Designing a minibinder against ureidoglycolate lyase

Near the C-terminus of ureidoglycolate lyase from an unclassified Vibrio, a beta strand lies among several loops, presenting backbone hydrogen-bonding groups and hydrophobic side chains. Our 68-residue minibinder covers this surface.

Target sequence: MHKVLTIEPLTEEAYSEFGQVIEFDINENDDYQIKNDGSAKRYRDFTQAGYAVDDDTDIGIFKIIPLHDSNNVPMLERHPLGKQSMIPLNQQKLIIVVAPPSDEPQIDNMKAFITNGRQGITYNTGVWHCPLRTLSKTDDDYILVIDHKGGKDNCDMVYFDEKTNVELIFQLWH

Starting binder: MIKYLTEEEAEERPDLELISKNRVEYDDHIFEVLQLRDDDGEPYLSVIPEDDEEVSEEKIEKILEFFS

Computed backbone of the complex, before any changes:
């Protein structure tokens, strides 16, 4: 099987079955609440991450290790215990590859997205995804991660067989 | 600013670390785009057409803009 995924711009509408977009691009006209006696404006995030933040919530940092070959998707993983949020700390663009929740990932339902440097994402519980890839200008390729504790119990992996080839392609526009 | 290297120029720079390799379709042609970095962290791009098409400066600039 050979599948080519065209990487499309991330939008809330296009990503809605997989999770939420965390938008950093605040406009002057966006709604906010005044907090701390006027010392802060709180903007509602443009997504509903839907976390139950408790003692089982984990917060960490990924440093993304460069991939020698970024054109292929050899496997997908999922986190069955909760959602996972990925927020770029250096305005790097994220390459997001996902499939809907299912007992096994369905290649025909895979989608690929790229963020604009001012966006993070949340995967809904059980969403299949490729380990995060980025377009980074520097070696400061750090990602803030918010997810559910569980270690190996919170990570299912599926490697495609050797006859299956899933490739990514960017499509540039005029 | 990211520096552009031809395929041949990149081969002459074995000191550069491969950061990523991305497949790009532009103007009905397929390219491989290599993101490279030196020991000081300076970024480079190499753009390799999949066929024998010569890469124009306009296409290089558009690809650089996207990957910058």

All structures and binding outcomes here are computed predictions, with nothing measured at the bench.

The binder's second strand pairs with the target backbone at Phe170 and Leu172, while its second helix rests on their side chains. Each round mutates the parent, meaning the best binder so far.

Round 1. Binder Ile19 touches target Pro66, while Phe66 and Phe67, on the binder's second helix, cover target Ile114, Leu135, Phe170 and Leu172. Do Ile19Val, Phe66Ala and Phe67His improve binding, or are they a liability?

Prediction: They are a serious liability. The binder finds no reliable placement, probably because so much hydrophobic surface disappears at once.

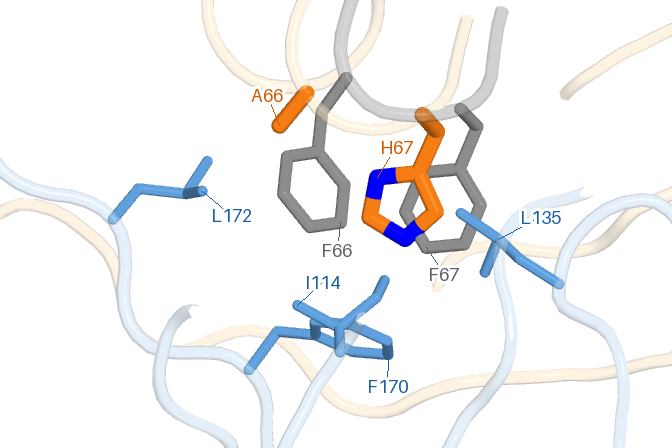
Phe66Ala and Phe67His, with old side chains gray, new ones orange, and target Ile114, Leu135, Phe170 and Leu172 blue. Throughout, dashed lines are the polar contacts of just the one model drawn; a bond that most other predictions lack is treated as absent in the text.

Round 2. The binder's loop residue Asp27 touches target His174, and its third-strand Arg37 meets target Thr138 and Asp139. Do Asp27Val and Arg37Lys make it bind better?

Prediction: No, it binds worse. Lysine forms a salt bridge with target Asp139, but valine makes no lasting contact. Lost packing at either position could be responsible.

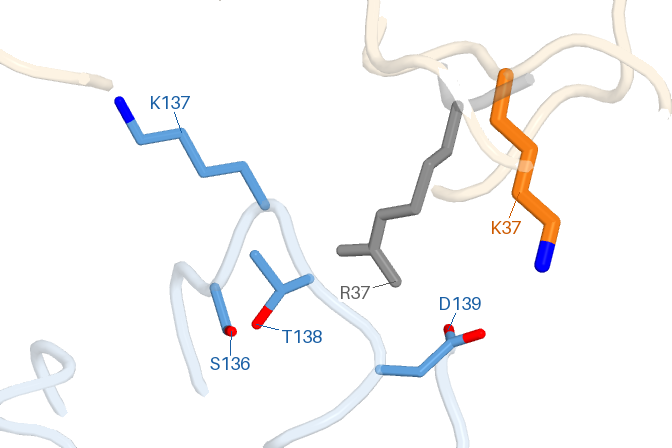
Arg37Lys beside target Lys137, Thr138 and Asp139.

Round 3. Binder Glu25, in the pairing strand, rests on target Ile169 and bonds backbone to backbone with target Phe170 and Leu172. Is it true that Glu25Asn would leave binding unaffected?

Prediction: No, binding would rise, and this becomes the parent. Asparagine keeps those contacts and adds packing and hydrogen bonds with target Gln171, while binder Asp27 gains a backbone bond to target Leu172. The shorter, neutral amide may let the strands pair further along.

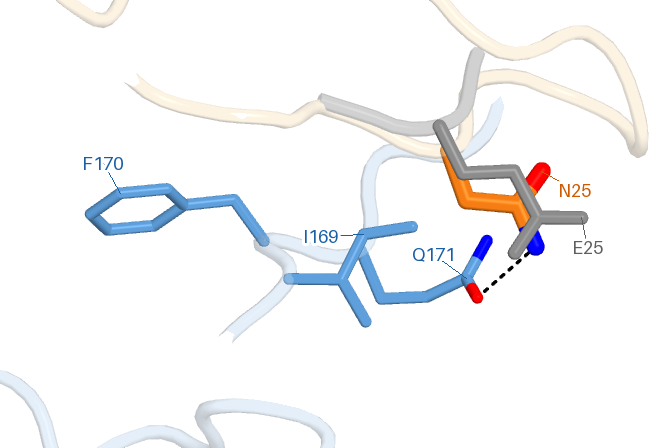
Glu25Asn beside target Ile169, Phe170 and Gln171.

Round 4. In the same strand, binder Arg23 lies against target Asn71 and Ile169 and forms a salt bridge with target Glu167. The binder's helical Lys62 has no regular target partner. Are Arg23Met and Lys62Asp likely to reinforce the interaction?

Prediction: Yes, likely reinforced, and both carry forward. Methionine keeps the packing without the salt bridge, aspartate grazes target His174, and binder Lys21 gains a backbone bond to target Asn71. Position 23 may need a long nonpolar chain more than a charge, though either mutation could be helping.

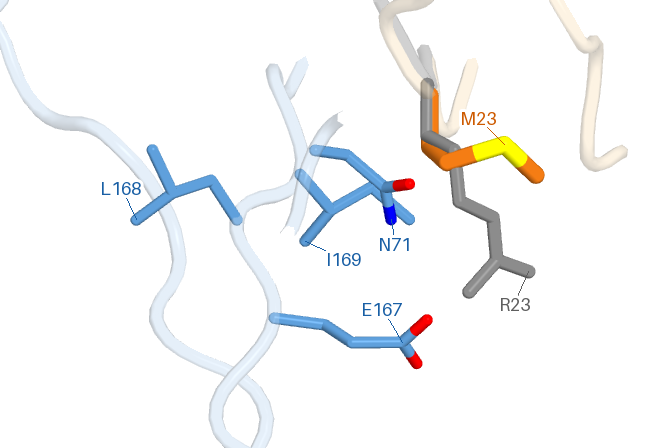
Arg23Met near target Asn71, Glu167 and Ile169.

Round 5. Binder Ile30, in the third strand, only brushes target Ile169. Does Ile30Gly weaken or strengthen the association?

Prediction: It does neither, so the parent stays. Glycine loses that contact, which seems dispensable. Binder Asn25 also loses its side-chain bond to target Gln171 as contacts appear elsewhere, so that bond alone may not explain round 3.

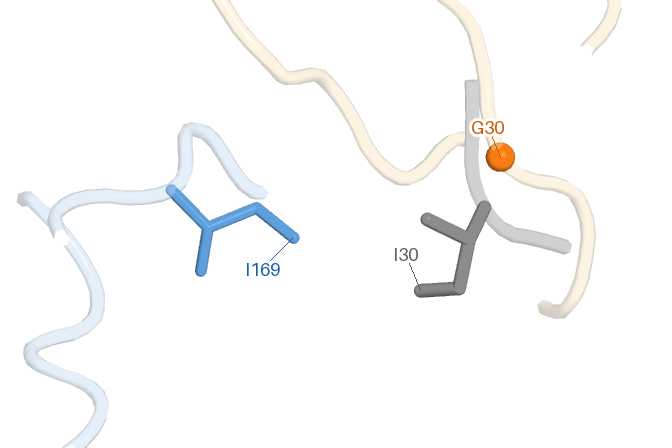
Ile30Gly beside target Ile169.

Round 6. The binder's second-strand Leu18 touches target His68, and its third-strand Gln35 leans on target Lys137, bonding to its backbone. Suppose we swap in Leu18Lys and Gln35Glu. Would that be an upgrade?

Prediction: No, more of a wash, and neither is kept. Position 18 gains a backbone hydrogen bond to target His68 while glutamate disengages, so the effects may cancel.

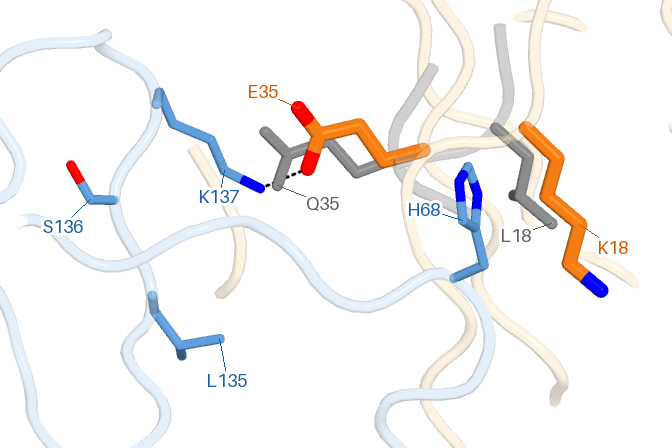
Gln35Glu and Leu18Lys with target His68 and Lys137.

Round 7. Binder Gln35 still holds target Lys137, and the binder's terminal Ser68 skims target Ser136. Do Gln35Thr and Ser68Asn improve binding, or are they a liability?

Prediction: Neither; they are neutral, and the parent stands. Threonine loses contact and asparagine just reaches target Lys137. Again, the glutamine's bond looks expendable.

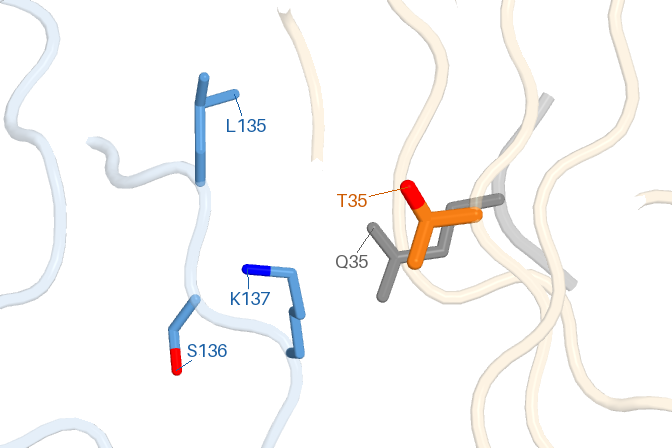
Gln35Thr near target Leu135, Ser136 and Lys137.

Round 8. Binder Arg37 bonds to the backbone of target Lys137 and pairs with target Asp139. Binder Phe67 covers target Leu135 and Phe170. Do Arg37Lys and Phe67Asn make binding better?

Prediction: No, it gets much worse. Lysine keeps only the salt bridge, and asparagine hardly reaches target Leu135 and Lys137. A small polar group is probably a poor cover for this hydrophobic patch.

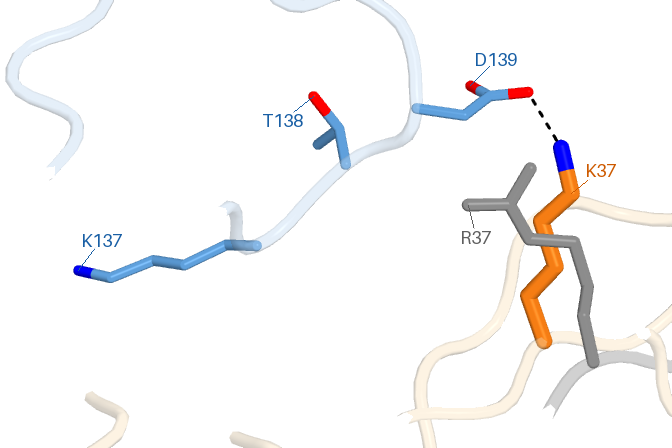
Arg37Lys with target Lys137, Thr138 and Asp139.

Round 9. The binder's fourth-strand Leu45 has no persistent target contact, while its Phe66 sits on target Phe170 and Leu172. Would Leu45Ile and Phe66Ile leave binding unaffected?

Prediction: No, binding would rise, and both join the parent. Binder Ile66 keeps the packing and, along with binder Ser68, gains a backbone bond to target Lys93. A smaller hydrophobe may seat the helix better, although binder Ile45, still off the interface, could help indirectly.

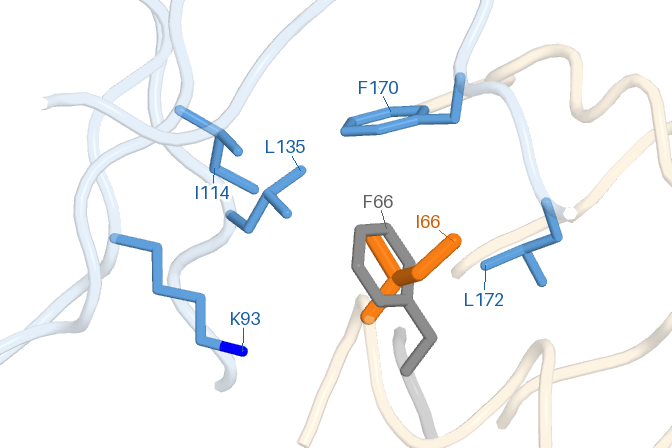
Phe66Ile among target Lys93, Phe170 and Leu172.

Round 10. On that helix, binder Glu65 makes a backbone bond to target Lys93, and binder Phe67 rests on target Leu135 and Phe170. Are Glu65Phe and Phe67Met likely to reinforce the interaction?

Prediction: No, likely badly undermined. Both positions keep their partners, so the contacts don't explain it. Perhaps flexible methionine cannot stand in for a flat ring.

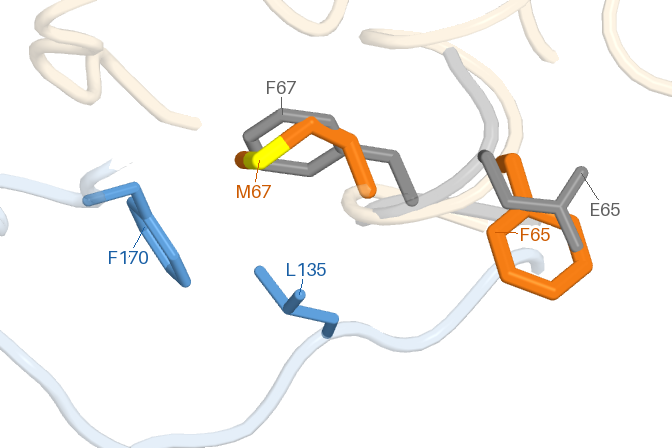
Phe67Met and Glu65Phe with target Leu135 and Phe170.

Round 11. The binder's second-strand Ser20 skims the target's His68 loop, its Asn25 bonds to target Gln171, and its Arg37 grips the target backbone from Ser136 to Thr138. Do Ser20Asn, Asn25Thr and Arg37Ser weaken or strengthen the association?

Prediction: They weaken it. The new asparagine bonds to target His68 and Thr134, but threonine loses target Gln171 and serine lets go of the loop. Those losses plausibly outweigh the gain.

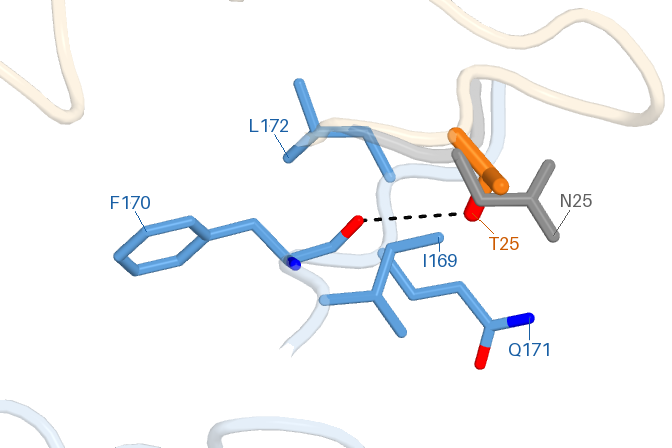
Asn25Thr beside target Ile169, Phe170, Gln171 and Leu172.

Round 12. Binder Leu18 now only grazes target His68, while binder Arg37 holds the target's Ser136 loop. Would swapping in Leu18Ala and Arg37Phe be an upgrade?

Prediction: No, a downgrade. Alanine gains a backbone bond to target His68, but phenylalanine finds no stable contact. Its ring cannot donate hydrogen bonds to backbone carbonyls as arginine does, which may explain the drop.

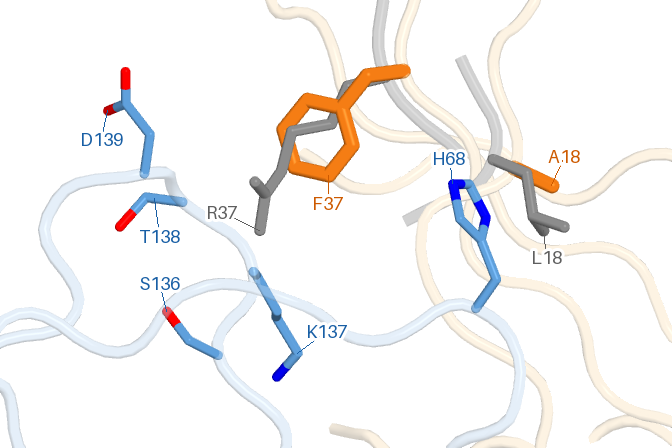
Arg37Phe and Leu18Ala with target His68 and Ser136 through Asp139.

Round 13. The binder's second-strand Tyr26 lies on target Leu172 and His174, and its helical Glu58 bonds to that histidine. Do Tyr26Gly and Glu58Met improve binding, or are they a liability?

Prediction: They are a major liability. Both positions lose contact, and the binder docks differently. Glycine removes the ring and may also loosen the pairing strand.

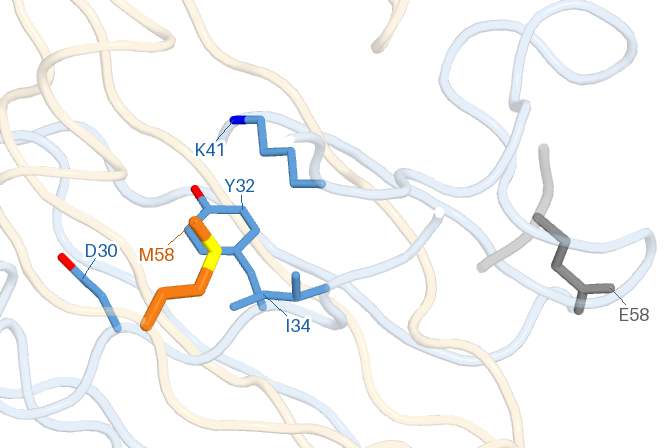
Glu58Met, with the old binder laid onto the new pose, near target Asp30, Tyr32, Ile34 and Lys41.

Round 14. Binder Leu18 brushes target His68, and binder Tyr26 and Ile66 both press on target Leu172. Do Leu18Phe, Tyr26Leu and Ile66Phe make binding better?

Prediction: No, it gets worse. The new side chains all pack, reaching target His68, Trp173, Ile114 and Leu135 between them, yet binder Arg37 loses bonds to target Ser136 and Thr138. Extra bulk may shift the binder away from that loop.

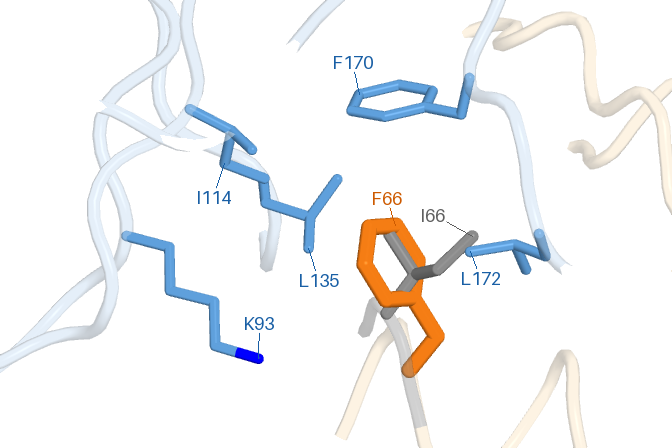
Ile66Phe among target Ile114, Leu135, Phe170 and Leu172.

Round 15. In the binder's second strand, Ile19 touches target Pro66 and Asn22 touches target Phe170. Is it true that Ile19Phe and Asn22Gln would leave binding unaffected?

Prediction: No, binding would drop. Both contacts survive, and glutamine adds target Ser70 and Leu135. However, binder Arg37 again loses bonds to target Ser136 and Thr138, a possible cost of fitting larger residues.

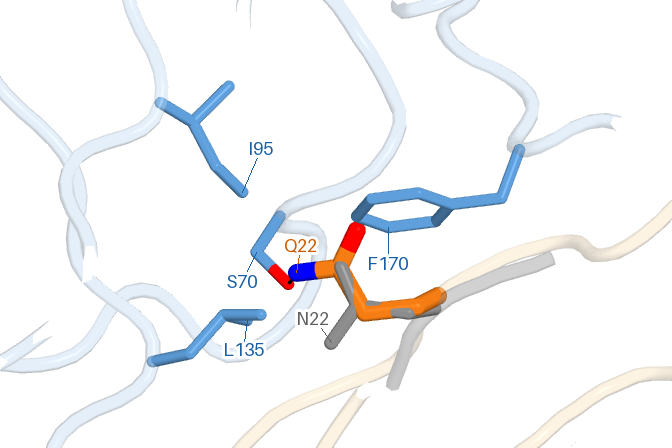
Asn22Gln near target Ser70, Leu135 and Phe170.

Round 16. The binder's second-strand Lys21 and terminal Ser68 make backbone bonds to target Ser70 and Lys93, respectively, and its Gln35 skims target Leu135 and Ser136. Are Lys21Met, Gln35Ala and Ser68Gln likely to reinforce the interaction?

Prediction: No, likely severely undermined. Methionine adds a backbone bond to target His68, but alanine disengages, position 68 loses its bond, and binder Arg37 loses part of its grip. These shifts don't clearly explain so large a fall.

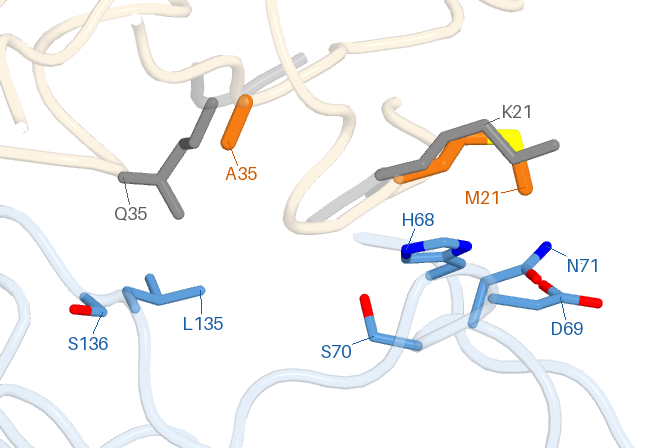
Lys21Met and Gln35Ala with target His68, Asp69, Ser70, Leu135 and Ser136.

Round 17. Binder Leu18 and Ser20 lightly touch the target's His68 loop, while the binder's third-strand Leu34 has no regular target contact. Do Leu18His, Ser20Gln and Leu34Asn weaken or strengthen the association?

Prediction: They strengthen it, and all three are kept. Histidine settles against target His68, glutamine meets target Ser70 and bonds to the backbone of target Thr134, and asparagine stays off the interface. Binder Lys21 gains a salt bridge with target Asp69. A closer fit to this polar loop is plausible, but no single mutation can take the credit.

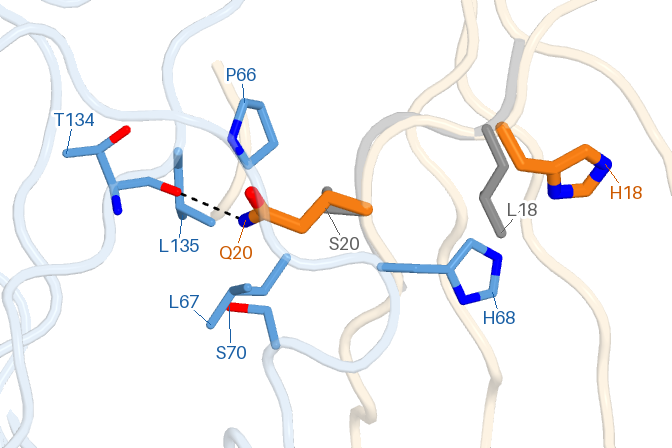
Ser20Gln and Leu18His with target His68, Ser70 and Thr134.

That design is the best overall, predicted to bind far better than the start. It carries Leu18His, Ser20Gln, Arg23Met, Glu25Asn, Leu34Asn, Leu45Ile, Lys62Asp and Phe66Ile.

Final binder: MIKYLTEEEAEERPDLEHIQKNMVNYDDHIFEVNQLRDDDGEPYISVIPEDDEEVSEEKIEDILEIFS

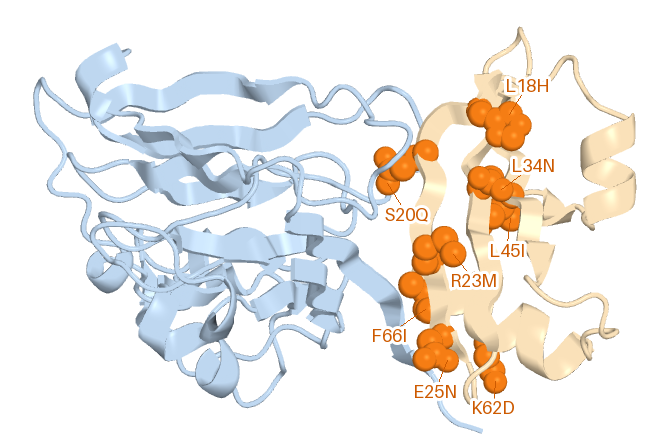
The final complex, with the target pale blue, the binder pale orange, and side chains that differ from the start as orange spheres.

So what does this target want? The predictions favor a binder strand paired with the backbone of target Phe170 and Leu172, carrying hydrophobic side chains at positions 23 and 24, asparagine at 25 and tyrosine at 26. Only the asparagine's benefit is seen in isolation. On the binder's helix, they favor isoleucine at 66 and phenylalanine at 67 over target Leu135, Phe170 and Leu172.

Around that core, they favor polar partners for the loops: binder His18, Gln20 and Lys21 along target His68 to Ser70, and binder Arg37 reaching target Lys137 to Asp139. Avoid replacing binder Phe67, Arg37 or Tyr26, since every such variant is predicted to bind worse, though always alongside other mutations. Be wary, too, of bulkier residues that add local packing while loosening the arginine's hold.